The target was a bacterial Ig-like domain family protein, or possibly one domain of it.

Target sequence: MILDAQNEFSNGQAVTATAISTNVIDTGTDKNPVKNLGGPEPIYLVIQVDTDFAAAGAATLAASLESSAAAGLTSANVHFSTGNLALAALKAGNTVAVVALPSGDYLRYLGLRYTVGTGPMTGGAVSAFLTRDPQLYRAYWAAVGR

The starting design was a helical minibinder of 91 residues: SSKVQILRIIRIIALISDIIREARRPSHRELREFLRSRKGRNFIRRLLRIAIRLFKRYRSKMSPELRKILEERLKEIAREAGLDYEEVASQ

Predicted complex (target, then binder):
């Protein structure tokens, strides 16, 4: 479905070294459901771990929401970051972010940057997407504990 | 893992909810017309069927509390989509 592709940054994206999300959303088109980021209903970023992250040593992953005039996310504005997450927080089935998109100067291309610290990772995968209905993600978080 | 599959159920429910909410916006007439069409209704029914099948398959891996929350939301999203939960669940 075209709407799925327009709301998704990553779907089981393997991350072993610093990289941007597989999909970068072009908010400058009329057919993009996220073009009205400043609308009355907030939009939420959800980031989830699909596959356990692993490394030979201590490694971290940070995921940041970024926007840029370029699709490659060069010279990007950073709007949100998880900060550095240790391997213990990066297990399959963990949700590492459920956040409303903050106010800011959003440029045309919206994406994520996955920054690997101390790495490299020997395994790990993430999914990330936008939603206007975060309630079940919050309930899941509450039900499985943190 | 079972946690990842449970999150897939949640993702499908959120997707359906987002589509329904987007269709309620005054400027999204084309989306509303699609969702009222046979193709649009079948698309939503297929998504819901996948979510229900995953729920049935993985319900034993859920806590009683999570199971109740997910089942209630599946029934609610079916109603919001104009679908009969029991009919979809039997397919």
């Amino acid at each position: 479905m075209i709407l799925d592709a327009q709301n998704e940054f990553s779907n089981g994206q393997a991350v072993t070294a610093t990289a941007i999300s597989t999909n970068v959303i072009d908010t400058g088109t009329d057919k993009n459901p996220v073009k009205n980021l400043g609308g009355p209903e907030p939009i939420y970023l959800v980031i989830q771990v699909d596959t356990d992250f692993a490394a030979a040593g201590a490694a971290t992953l940070a995921a940041s929401l970024e926007s840029s005039a370029a699709a490659g996310l060069t010279s990007a504005n950073v709007h949100f970051s998880t900060g550095n997450l240790a391997l213990a927080a990066l297990k399959a089935g963990n949700t590492v972010a459920v956040v409303a998109l903050p106010s800011g100067d959003y440029l045309r291309y919206l994406g994520l940057r996955y920054t690997v610290g101390t790495g490299p990772m020997t395994g790990g995968a993430v999914s990330a997407f936008l939603t206007r209905d975060p309630q079940l993600y919050r309930a899941y978080w509450a039900a499985v504990g943190r | 893992s079972s946690k990842v599959q449970i999150l897939r159920i949640i993702r499908i429910i959120a997707l359906i909810s987002d589509i329904i909410r987007e269709a309620r916006r005054p400027s999204h007439r084309e989306l509303r017309e699609f969702l009222r069409s046979r193709k649009g209704r079948n698309f939503i029914r297929r998504l819901l069927r996948i979510a229900i099948r995953l729920f049935k398959r993985y319900r034993s891996k859920m806590s009683p509390e999570l199971r109740k929350i997910l089942e209630e939301r599946l029934k609610e999203i079916a109603r919001e989509a104009g679908l009969d939960y029991e009919e979809v669940a039997s397919q």

The site combined strand residues of the target (Q48, F129, T131), nearby loops bearing E8, R132 and D133, and a largely hydrophobic helical stretch (L136, Y137, Y140). The binder's helix 1 ran along this surface, with helix 4 alongside. All structures and binding effects here came from computation rather than experiment. Each variant was built on the current lead, initially the starting design, and compared with it. Changes always refer to the binder.

## Variant 1: I10Y

The predicted outcome of I10Y was a loss of binding. In helix 1, I10 had nestled against target L136, Y137 and Y140. The tyrosine variant could not be placed reliably, so its contacts are unknown, but a large hydroxyl-bearing ring was probably a poor fit for that space.

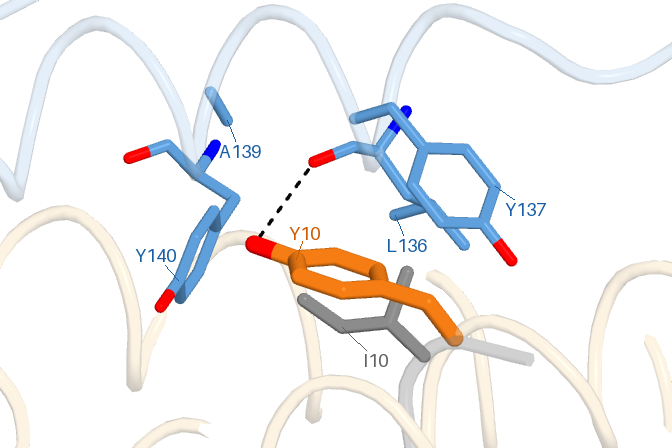
I10Y near target L136, Y137 and Y140, with the old side chain gray, the new one orange and target residues blue. Throughout, dashed lines are the polar contacts of just the one model drawn; the text follows the consensus of the predictions, so the two can differ.

## Variant 2: L15K+S17E

The sequence containing L15K+S17E was predicted to bind about as tightly as before. On helix 1, K15 grazed target L3, where leucine had made no steady contact. E17 replaced serine's hydrogen bond to target D133 with a nearby like charge. That looked unfavorable, and the contacts did not explain why the pair was tolerated.

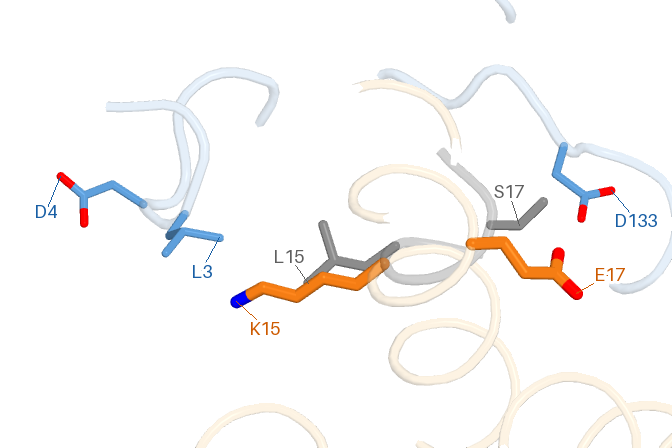
L15K+S17E with target L3, D4 and D133.

## Variant 3: L66D

Against the current lead, L66D ranked about equally for predicted binding. L66, in helix 4, had rested on target Y140, which the shorter, charged aspartate only brushed. Binder L70 also lost its contact with target L136, suggesting that neither contact contributed much here.

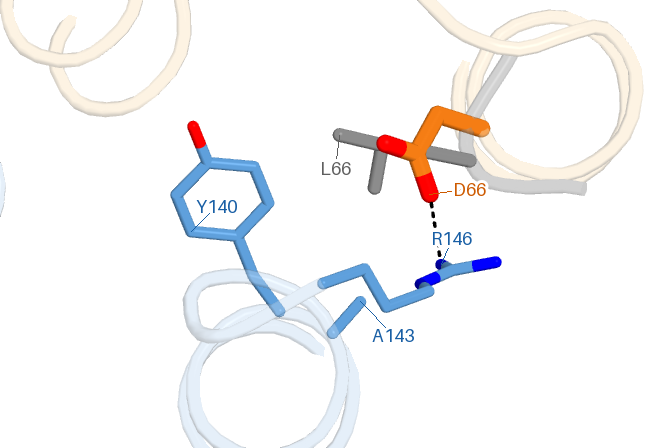
L66D with target Y140, A143 and R146.

## Variant 4: L70I

Modelling L70I suggested far better binding, and it became the current lead. This helix 4 leucine had packed against target L136, yet isoleucine made only glancing contact, so the contacts did not account for the gain. The β-branched side chain may have altered how the binder's own helices fitted together.

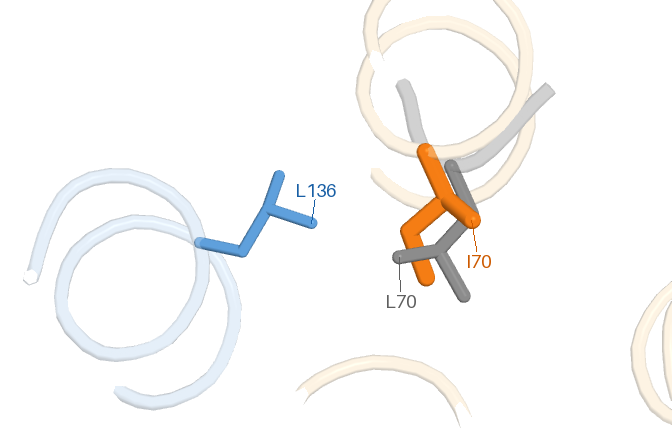
L70I beside target L136.

## Variant 5: I13T+S60D

I13T+S60D amounted to a predicted upgrade, and both changes were carried forward. In helix 1, threonine kept isoleucine's contact with target L136 while presenting less hydrophobic surface. Position 60, in helix 3, made no steady target contact before or after. Elsewhere, binder K3 reached target V144 and binder R73 reached target Q135. Neither change could be credited alone.

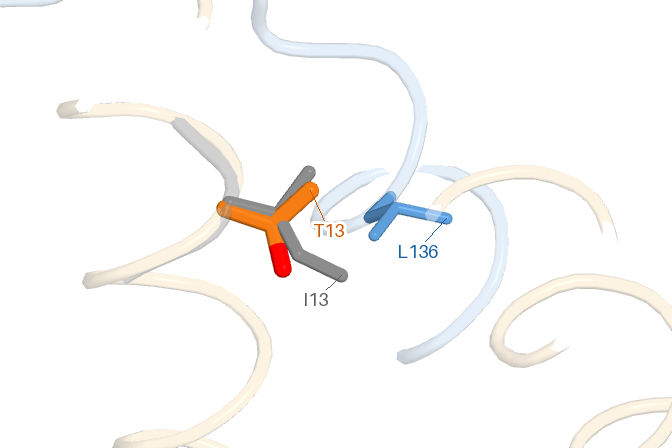
I13T beside target L136.

## Variant 6: L15Q+D18N

L15Q+D18N was predicted to be detrimental to binding. Both sit in helix 1, where Q15 preserved leucine's contact with target D4. D18 had hydrogen-bonded to target T131 and the backbone of R132, whereas N18 merely skimmed target N7 and R132. The binder's new contacts with target V144 and Q135 also vanished. Losing the carboxylate, a strong hydrogen-bond acceptor, was the likelier cause, though it was not tested separately.

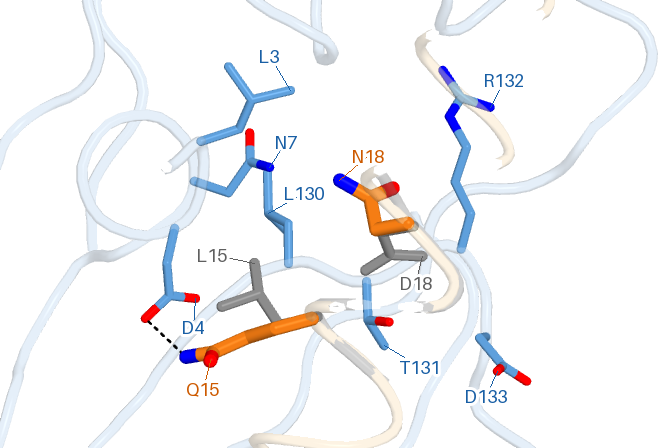
L15Q+D18N with target D4, N7, T131 and R132.

## Variant 7: K3I+I70K

The computed outcome of K3I+I70K was a large loss of binding, with no dependable pose. K3, in helix 1, had lain against target G93 and V144, and I70 at the edge of target L136. A charge at the previously hydrophobic position 70 may have disturbed packing, but losing the long side chain at position 3 could also have mattered.

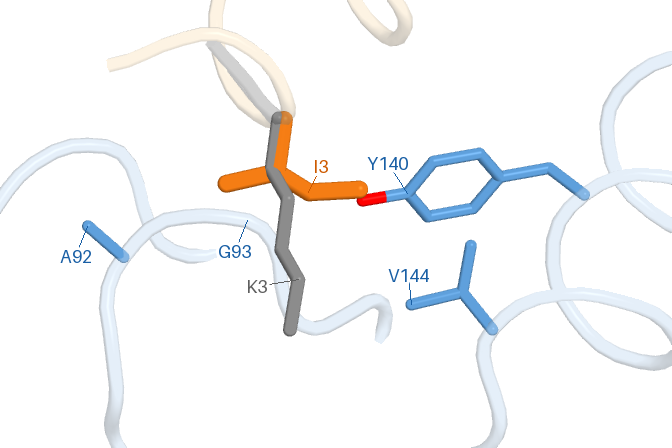
K3I overlaid on the earlier design's pose, with target G93 and V144.

## Variant 8: I6A

The I6A sequence was expected to bind much more loosely. Alanine still touched target Y140, as isoleucine had, but a methyl group covers little of an aromatic ring. Along helix 1, binder K3, V4 and L7 lost contact with target G93, D50 and T95, respectively. Isoleucine's bulk probably helped seat this end of the helix.

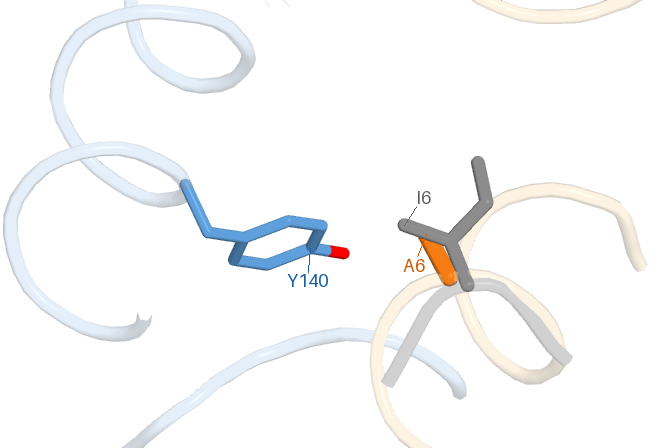
I6A beside target Y140.

## Variant 9: R11N

R11N ranked far below the current lead for predicted binding. From helix 1, arginine had formed a salt bridge with target E8, hydrogen-bonded to target N11 and lain against target F129. The short, neutral asparagine bonded to target Q48 and Y137 instead, and the same neighboring contacts disappeared as with I6A. The new hydrogen bonds apparently could not replace arginine's reach and charge.

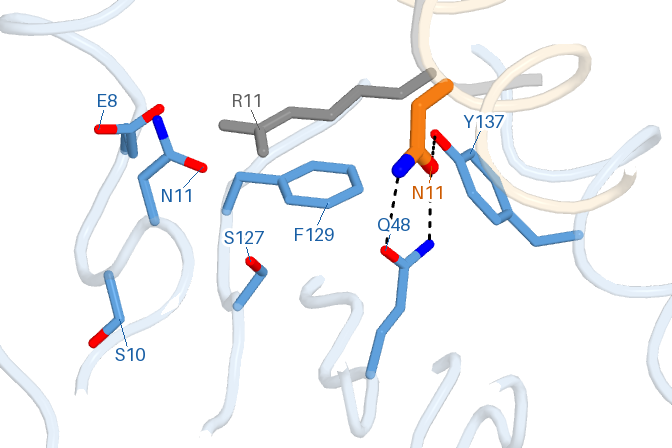
R11N with target E8, N11, Q48, F129 and Y137.

## Variant 10: S17A+I69A

Calculations on S17A+I69A suggested better binding, making it the current lead. A17 stayed against target D133 without serine's hydrogen bond. In helix 4, I69 had packed against target A139, while alanine only grazed A139 and L136. Binder R21 gained contact with target E41, and binder I70 settled against target L136. Smaller side chains may have allowed a closer fit, and alanine favors helices, but the two contributions were not separated.

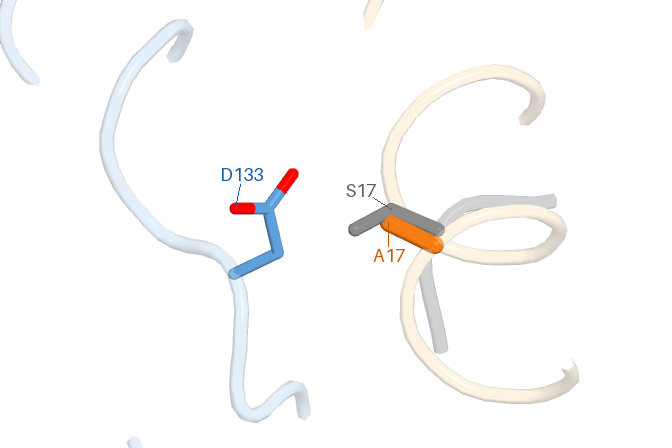
S17A beside target D133.

## Variant 11: K3R+R25W

K3R+R25W was essentially neutral for modelled binding. R3 kept lysine's contact with target V144 and added G93. In the loop after helix 1, R25 had touched target N36 and sat near the like-charged target R132, whereas tryptophan packed against R132. Relieving that apparent repulsion brought no net benefit in this pair.

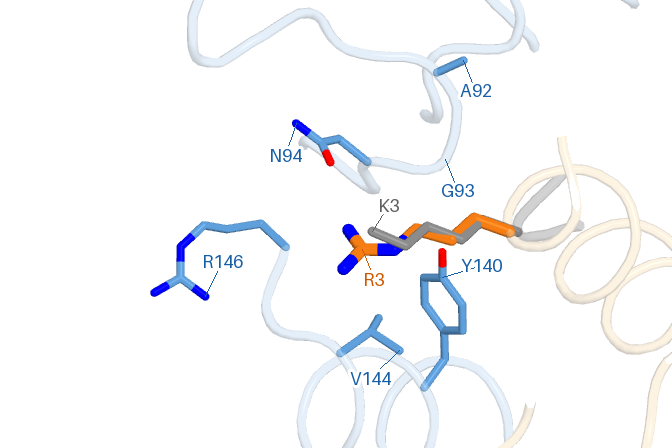
K3R with target G93, Y140 and V144.

## Variant 12: H28T

H28T was predicted to have little effect on binding. Neither histidine nor threonine at this loop position contacted the target steadily. Binder R25 no longer sat close to target R132, again without a gain.

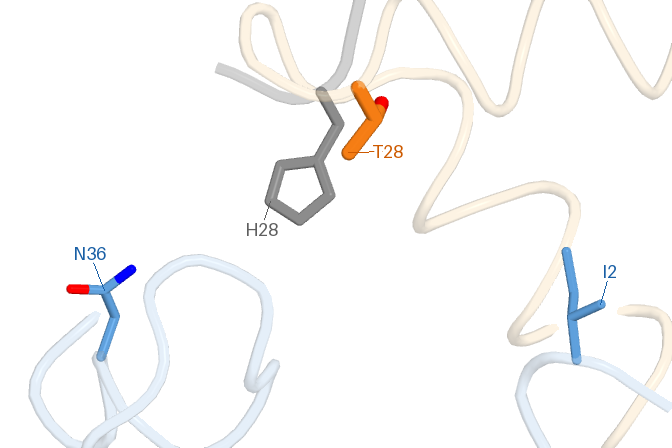
H28T with target I2 and N36.

## Variant 13: R11N+A14W

The predicted outcome of R11N+A14W was a large loss of binding, and no reliable pose emerged. In helix 1, A14 had lightly touched target T131, D133 and Y137, so tryptophan may have been crowded. However, removing arginine's grip on target E8, N11 and F129 had already been very costly alone, so the variant showed only that tryptophan did not rescue it.

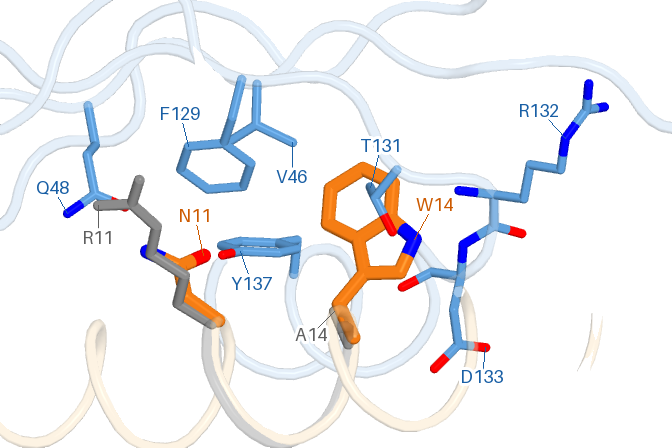
R11N+A14W overlaid on the earlier design's pose, with target Q48, F129, T131, D133 and Y137.

## Variant 14: H28K

The sequence containing H28K bound about as tightly in the prediction. Lysine, like histidine, found no steady partner on the target, consistent with a peripheral loop position. Binder F34 lost contact with target M1 at no evident cost.

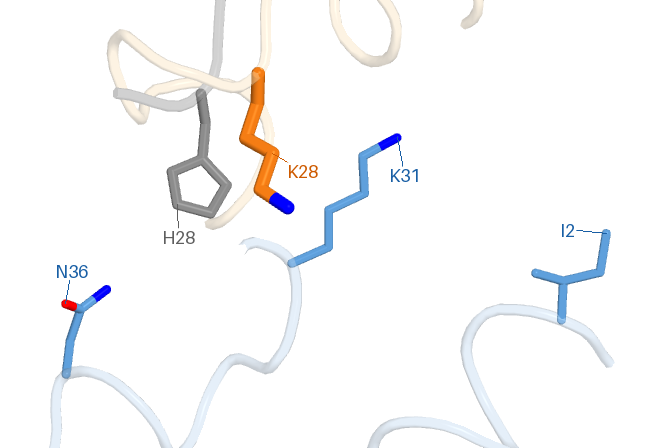
H28K with target I2, K31 and N36.

## Variant 15: L7M

Compared with the current lead, L7M ranked far lower for computed binding. From helix 1, leucine had contacted target Q48, G93, T95, Y137 and Y140, and methionine kept only Q48 and G93. New polar contacts, including a salt bridge from binder R11 to target D50, did not compensate. Leucine's branched tip probably filled the space beside the tyrosines better than a flexible, unbranched chain.

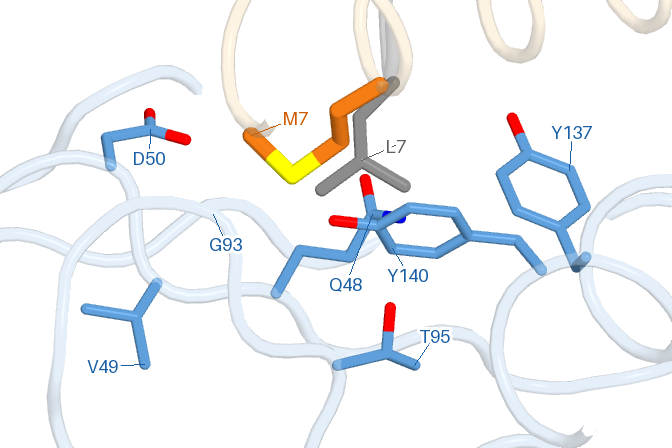
L7M with target Q48, G93, T95, Y137 and Y140.

## Variant 16: L31Y+F43L

Modelling L31Y+F43L suggested little change in binding. In helix 2, Y31 kept leucine's contact with target M1, hydrogen-bonded to its backbone and reached target I2, while binder F34 lost M1. Position 43, in helix 3, made no steady target contact either way. Extra contacts at a potentially mobile chain end may have been worth little.

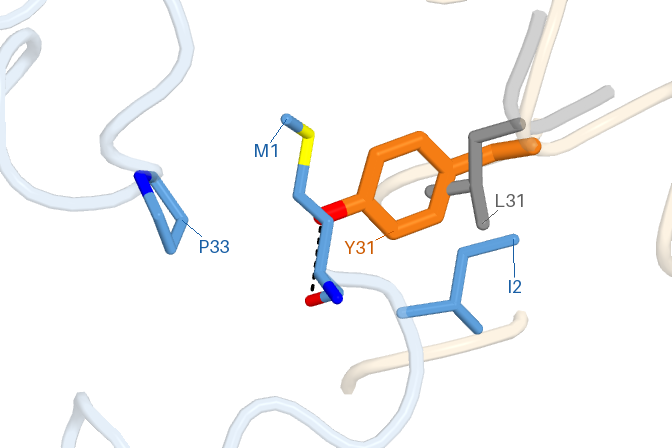
L31Y with target M1, I2 and P33.

## Variant 17: R25W+R73K

R25W+R73K came out roughly neutral for predicted binding. The loop tryptophan again lay against target R132. In helix 4, lysine preserved arginine's salt bridge to target D133 and contact with L136, and hydrogen-bonded to target Q135. Either positive side chain seemed to serve.

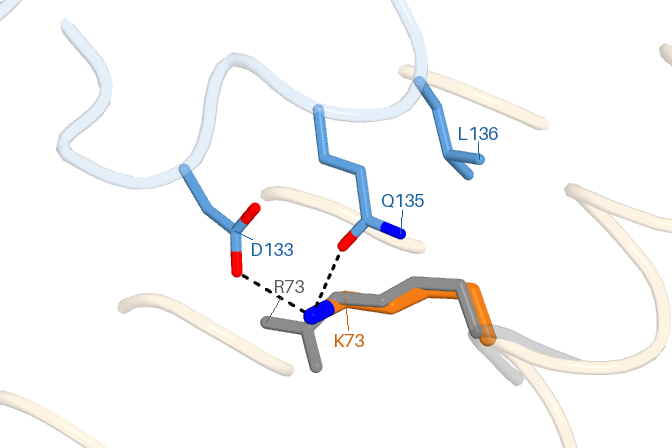
R73K with target D133, Q135 and L136.

## What the target wants

The best design overall was variant 10, carrying I13T+S17A+S60D+I69A+L70I. It had a confidently modelled interface and was predicted to bind far better than the start.

Final sequence: SSKVQILRIIRITALIADIIREARRPSHRELREFLRSRKGRNFIRRLLRIAIRLFKRYRDKMSPELRKAIEERLKEIAREAGLDYEEVASQ

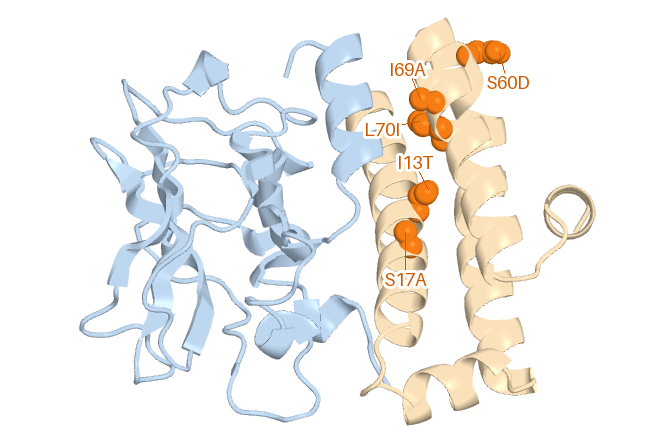
The final complex, with the target pale blue, the binder pale orange and side chains that differ from the start as orange spheres.

The predictions favored letting helix 1 carry the interface, with branched aliphatic residues at binder I6, L7 and I10 against the hydrophobic patch of target L136, Y137 and Y140. Beside them, they favored the long, positive binder R11 reaching target E8 and F129, and probably the carboxylate of binder D18 at target T131 and the R132 backbone.

Around that core, the models preferred isoleucine to leucine at binder position 70. Smaller residues at 13, 17 and 69, and aspartate at 60, were supported only as paired changes. Arginine or lysine at 73 could pair with target D133, while the substitutions tried at 25, 28, 31, 43 and 66 made little net difference.

The predictions argued against shrinking I6, unbranching L7, enlarging I10 to tyrosine or replacing R11 with a short neutral residue, and more tentatively against a charge at 70. New polar contacts did not make up for disturbing that core.